# Tuning an antibody against a halobacterial output domain

The target is a halobacterial output domain-containing protein from Natrialbaceae, or possibly one domain of it. The site spans a charged loop, its flanking strands, the end of a helix and both ends of the chain.

Target sequence: MSKTARERLTPIDGAEDRPVYVDDREETYHTWYDTAAYEPVSTALVVAVASIRGVDVEDLERVSRYVDPDALNALVRHWDERDEREGRGRRTISFPFGGCAVTVYADGEIVIDPT

Starting antibody Fv: VH: QVQLVQSGAEVKKPGASVKVSCKAFGYNFEDYSMHWVRQAPGQGLEWVGWIQPISKHTRYAQKFQGRVTMTRDTSISTAYMELSRLRSDDTAVYYCARRTTKPHGALDSWGQGTMVTVSS VL: DIQMTQSPSSVSASVGDRVTIACQASQYIEDYLNWYQQRPGKAPQLLIYAASSLESGVPSRFSGSGSGTDFTLTINSLQPEDFATYYCQQADEYPLTFGGGTKLEIK

Binder residues are marked HC (heavy chain) or LC (light chain) and numbered sequentially along each chain; unmarked residues belong to the target. Every structure and binding outcome here is computed rather than measured. Each trial is compared with the parent, the best design so far.

## Trial 1

Problem: LC Glu30 rests against Ser2 and forms a salt bridge with Arg25. Would LC E30R hurt the binder's grip on the target?

Solution: Yes, predicted binding is far weaker, and the variant cannot be placed reliably. Reversing the charge probably turns attraction to Arg25 into repulsion.

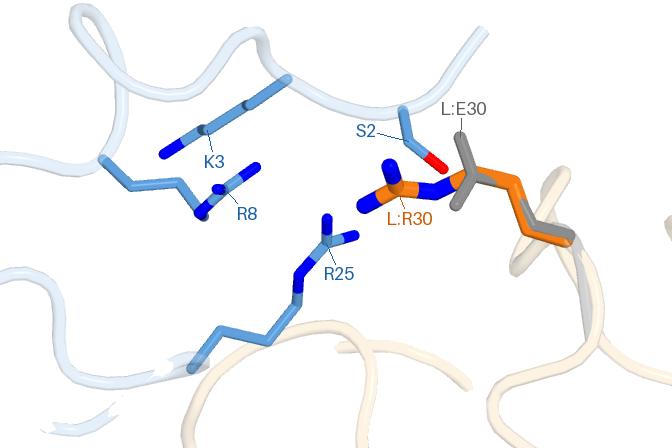
LC E30R overlaid on the parent's pose, with the old side chain gray, the new one orange, and target Ser2, Lys3, Arg8 and Arg25 blue. Only one of the repeated predictions is pictured each time, with dashes for its possible hydrogen bonds; the text follows the consensus of the predictions, so the two can differ.

## Trial 2

Problem: HC Asp31 grazes Pro114 and Thr115. LC Tyr32 lies against Arg25 and hydrogen-bonds to it and Glu26. Is binding better after HC D31S + LC Y32D, or not?

Solution: Not better; it is predicted to be much worse. No dependable model of the complex emerges, and this trial alone cannot separate the two mutations.

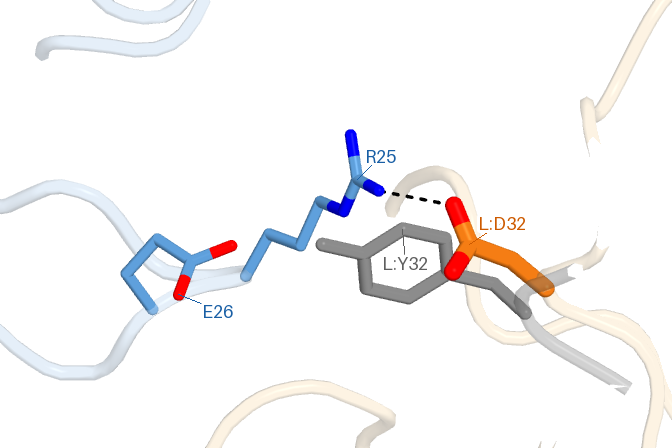
LC Y32D beside Arg25 and Glu26.

## Trial 3

Problem: LC Y32D alone replaces the tyrosine that engages Arg25 and Glu26. Claim: this variant binds better than the parent. Agree or disagree?

Solution: Disagree; modelled binding is far worse, with no trustworthy placement. This mutation is enough to account for the previous loss. Aspartate likely cannot replace the ring's packing, and Glu26 may repel it.

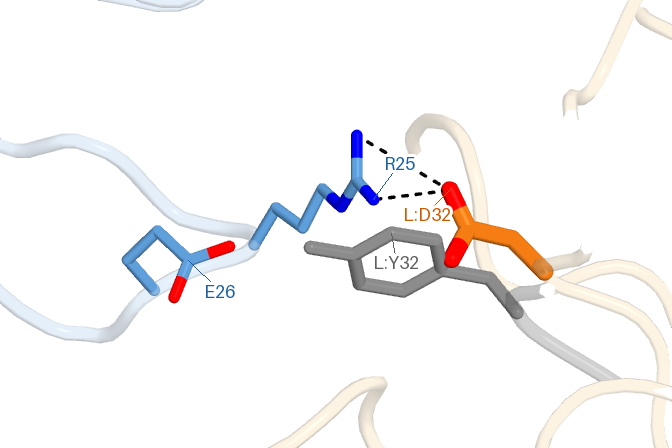
LC Y32D with Arg25 and Glu26.

## Trial 4

Problem: LC Tyr28 touches Met1, and its backbone hydrogen-bonds to Ser2. Would LC Y28L strengthen the grip?

Solution: No, predicted binding stays roughly where it was, and the parent stands. Leucine still meets Met1 but lacks the Ser2 bond, suggesting that neither the ring nor that bond is essential.

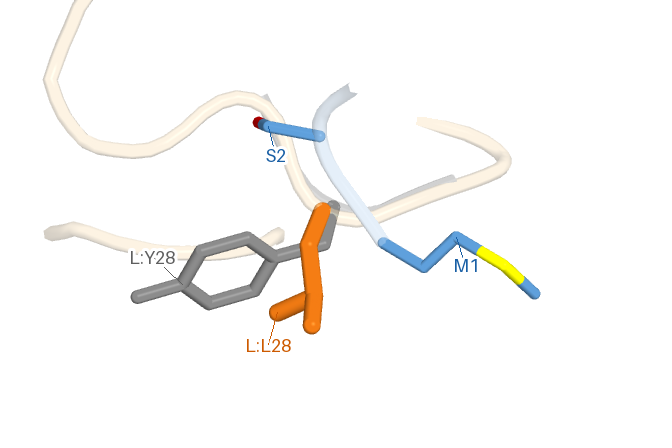
LC Y28L beside Met1 and Ser2.

## Trial 5

Problem: HC Ser55 nestles against Tyr29 and Ile52, hydrogen-bonding to Tyr29. Does HC S55R make a better binder?

Solution: No, a far worse one by prediction. The model is too uncertain to assign contacts, but arginine is probably too large for this space.

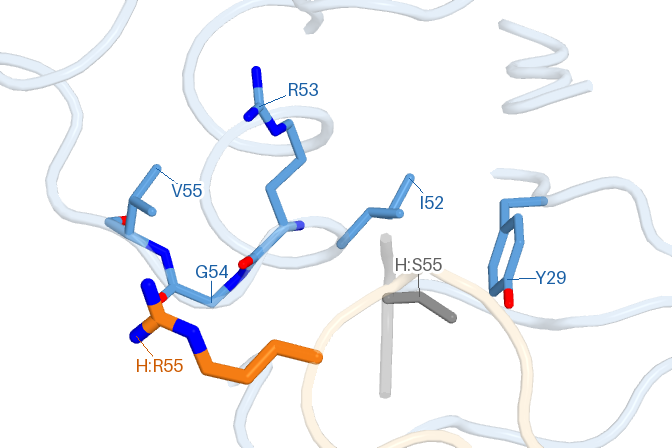
HC S55R overlaid on the parent's pose, near Tyr29, Ile52 and Arg53.

## Trial 6

Problem: HC Ser33 hydrogen-bonds to Glu27. Would HC S33R hurt the grip?

Solution: Yes, it is expected to weaken binding, and no reliable bound arrangement appears. Although arginine complements glutamate's charge, it may crowd the other binder side chains around Glu27.

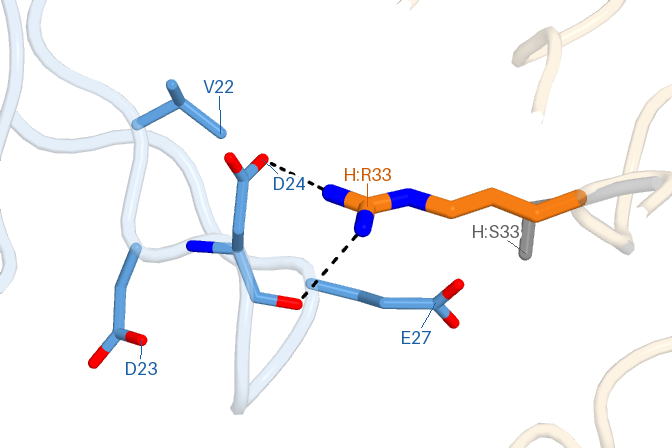
HC S33R with Val22, Asp23, Asp24 and Glu27.

## Trial 7

Problem: HC Arg59 hydrogen-bonds to Thr10 and forms a salt bridge with Asp24. Is binding better after HC R59K, or not?

Solution: Better, yes, in the prediction, and the mutation is carried forward. Lysine gives up Thr10 but keeps the salt bridge and packs against Asp24. Its slimmer tip may fit that aspartate more comfortably.

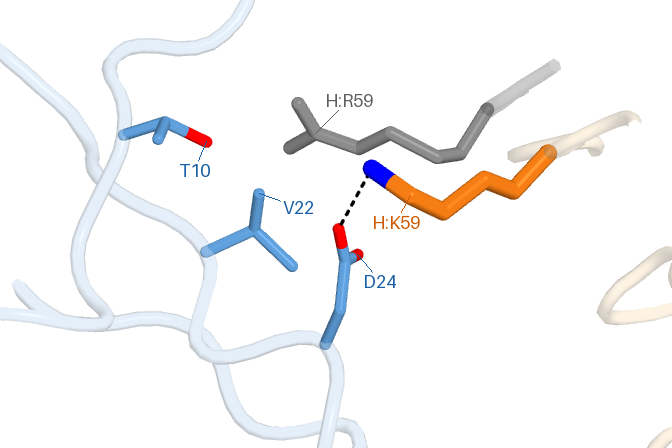
HC R59K near Thr10, Val22 and Asp24.

## Trial 8

Problem: LC Tyr94 leans on Asp24. Claim: the LC Y94K variant binds better than the parent. Agree or disagree?

Solution: Agree, it is predicted to bind better and becomes the parent. Lysine hydrogen-bonds to the Asp24 backbone and forms a salt bridge with Glu27. HC His35 regains a hydrogen bond to Glu27, while Asp24 loses its bond to HC His57 and its packing with HC Lys59. A flexible positive side chain likely suits this acidic patch.

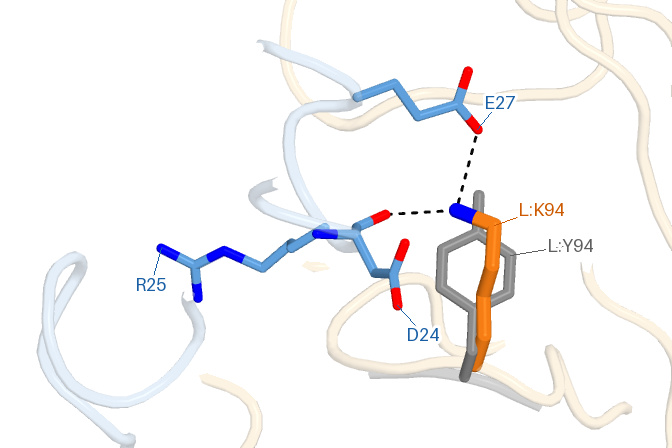
LC Y94K with Asp24, Arg25 and Glu27.

## Trial 9

Problem: HC His57 now only brushes Val22, Asp24 and Tyr29, and HC Thr101 hardly reaches Thr115. Would HC H57Y + HC T101V strengthen the grip?

Solution: Yes, computed binding strengthens, and both mutations are kept. HC Tyr57 packs against Ile12, Val22 and Tyr29, whereas HC Val101 makes no lasting target contact. HC Lys56 gains a backbone-to-backbone hydrogen bond with Ile52 and contact with Gly54, while HC Ser55 leaves Ile52. The larger ring plausibly covers the hydrophobic patch better, but neither mutation is tested alone.

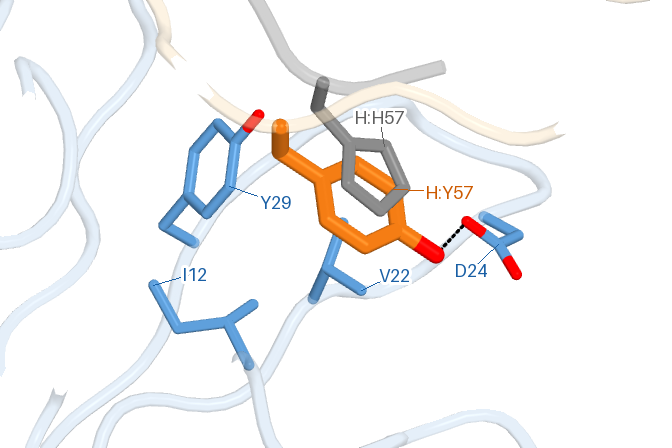
HC H57Y among Ile12, Val22, Asp24 and Tyr29.

## Trial 10

Problem: HC Gln52 hydrogen-bonds to the Pro114 backbone and sits against Pro114 and Thr115. Does HC Q52L make a better binder?

Solution: No, the prediction is a worse one. Leucine contacts Val22, Glu27 and Tyr29 instead. Despite gains elsewhere, including a salt bridge from HC Glu30 to Arg53, HC Lys56 loses Ile52 and Gly54, and HC Tyr57 loses Ile12. Glutamine's hold on the target's tail may help position this binder loop.

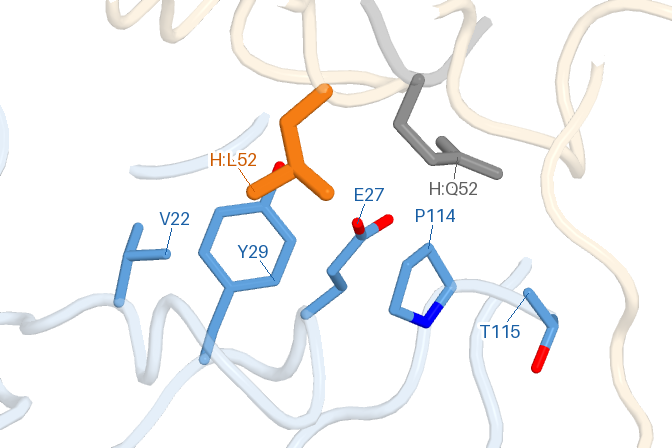
HC Q52L with Val22, Glu27, Tyr29, Pro114 and Thr115.

## Trial 11

Problem: HC Asp31 makes only glancing contact with Pro114 and Thr115. Would HC D31R hurt the grip?

Solution: No, predicted binding holds steady, and the parent is retained. Arginine hydrogen-bonds to the Gly99 backbone, but at the rim that bond may barely repay the cost of ordering a long side chain.

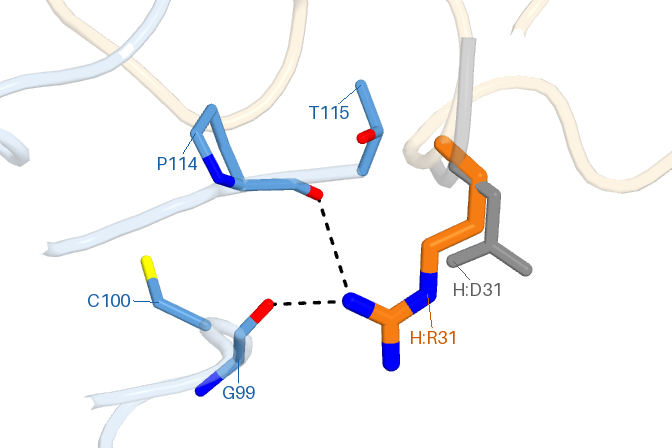
HC D31R near Gly99, Cys100, Pro114 and Thr115.

## Trial 12

Problem: HC Gln52 engages Pro114 and Thr115, while LC Lys94 contacts Asp24 and pairs with Glu27. Is binding better after HC Q52H + LC K94Y, or not?

Solution: Not better; modelled binding is worse. Histidine keeps the Pro114 backbone bond but loses Thr115 packing. Tyrosine keeps the Asp24 contacts but lacks the Glu27 salt bridge, and contacts around Ser2 rearrange. Trial 8 suggests that losing lysine contributes, leaving histidine's share unknown.

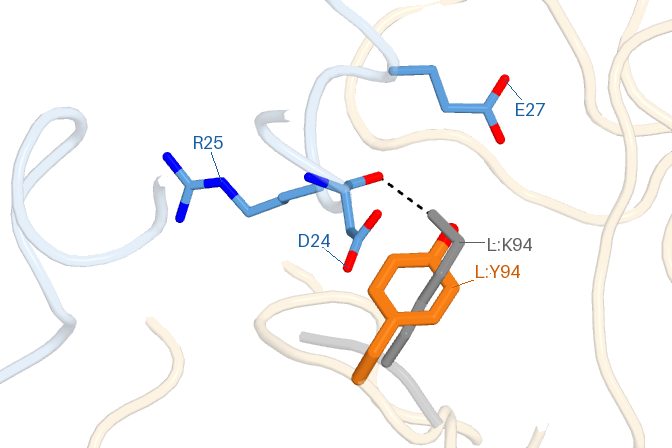
LC K94Y with Asp24, Arg25 and Glu27.

## Trial 13

Problem: LC Tyr28 now lies against Met1 and Ser2. Claim: the LC Y28E variant binds better than the parent. Agree or disagree?

Solution: Disagree; predicted binding is about equal, so tyrosine stays. Glutamate touches the same residues, suggesting that this edge accepts a negative charge without rewarding it.

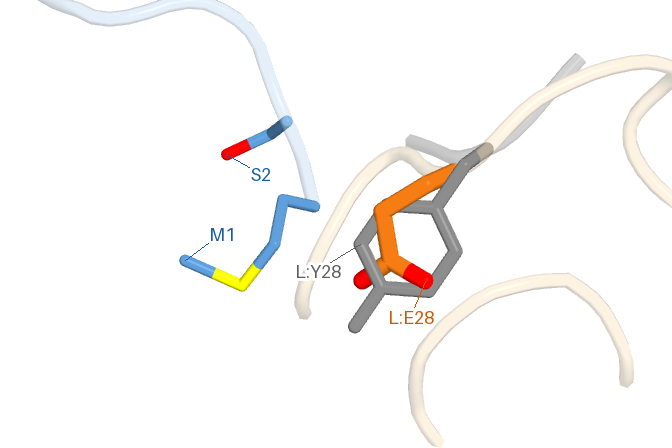
LC Y28E beside Met1 and Ser2.

## Trial 14

Problem: HC Arg99 packs against Glu27, forms a salt bridge with it and hydrogen-bonds to the Arg25 backbone. Would HC R99K strengthen the grip?

Solution: No, it weakens the predicted grip. Lysine preserves the Glu27 contacts but loses the backbone bond. Arginine's broad guanidinium group probably reaches both partners where a single amine cannot.

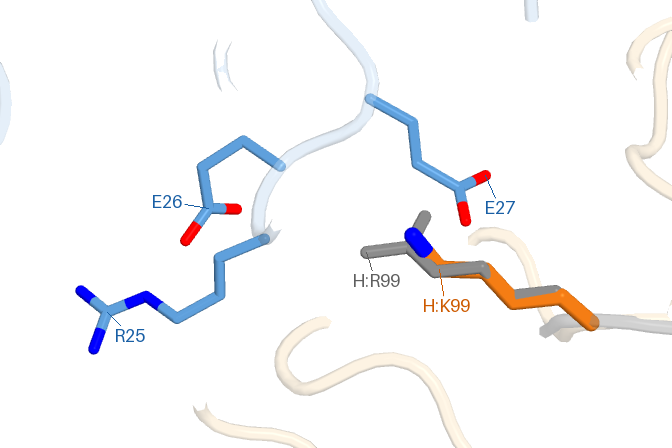
HC R99K with Arg25, Glu26 and Glu27.

## Trial 15

Problem: HC Gln52 touches Pro114 and Thr115 and bonds to the Pro114 backbone. Does HC Q52F make a better binder?

Solution: No, a worse one, as computed. Phenylalanine contacts Glu27, Tyr29, Pro114 and Thr115 but cannot supply the hydrogen bond. Although Ser2 gains bonds to the LC, HC Lys56 loses Ile52 and Gly54, and HC Tyr57 loses Tyr29. Extra packing apparently cannot replace the polar anchor.

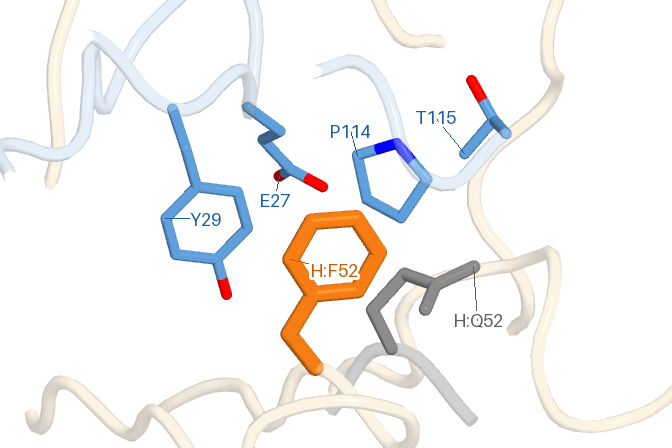
HC Q52F among Glu27, Tyr29, Pro114 and Thr115.

## Trial 16

Problem: LC Tyr28 rests on Met1 and Ser2. Would LC Y28T hurt the grip?

Solution: No, binding is expected to hold steady, and the parent stays. Threonine keeps both contacts. Together with leucine and glutamate, it suggests that side-chain identity matters little here.

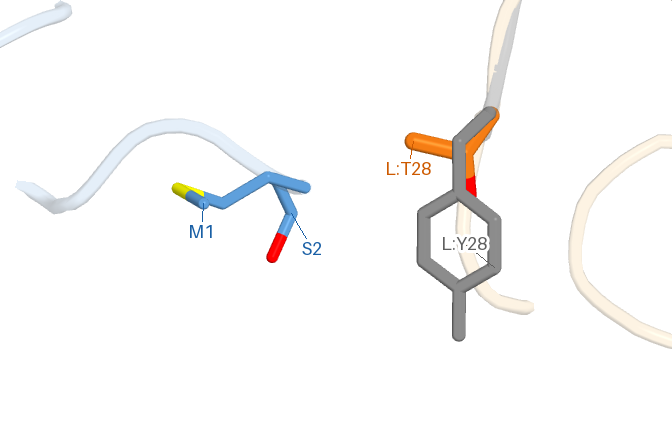
LC Y28T beside Met1 and Ser2.

## What the target wants

The best design carries HC H57Y + HC R59K + HC T101V + LC Y94K. Its interface is confidently modelled, and it is predicted to bind far better than the starting antibody.

Final sequence: VH: QVQLVQSGAEVKKPGASVKVSCKAFGYNFEDYSMHWVRQAPGQGLEWVGWIQPISKYTKYAQKFQGRVTMTRDTSISTAYMELSRLRSDDTAVYYCARRTVKPHGALDSWGQGTMVTVSS VL: DIQMTQSPSSVSASVGDRVTIACQASQYIEDYLNWYQQRPGKAPQLLIYAASSLESGVPSRFSGSGSGTDFTLTINSLQPEDFATYYCQQADEKPLTFGGGTKLEIK

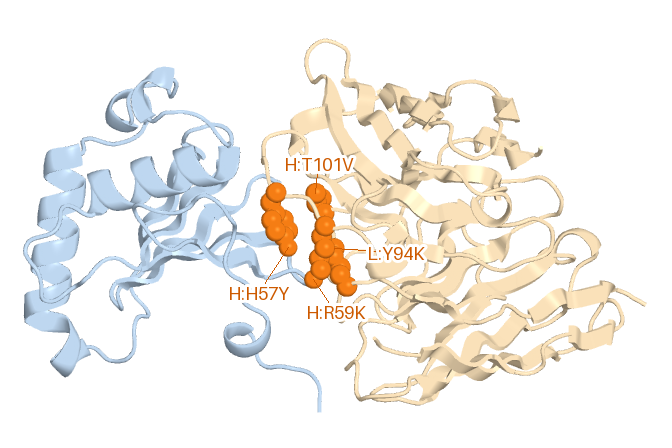
The final complex, with the target pale blue, the binder pale orange and side chains that differ from the start as orange spheres.

The predictions favor a close charge match to the stretch from Asp24 to Glu27. Lysines at HC 59 and LC 94 and arginine at HC 99 meet its acids, while LC Glu30, LC Asp92 and LC Tyr32 surround Arg25. They also favor small hydrogen-bonding serines at HC 33 and HC 55, and glutamine at HC 52 for the Pro114 backbone. Tyrosine at HC 57 appears to suit the hydrophobic patch, though it is tested only alongside HC T101V.

LC 28 and HC 31 look tolerant but offer little gain. The predictions argue against arginine in place of those serines or LC Glu30, aspartate at LC 32, hydrophobic replacements at HC 52, and treating lysine and arginine as interchangeable.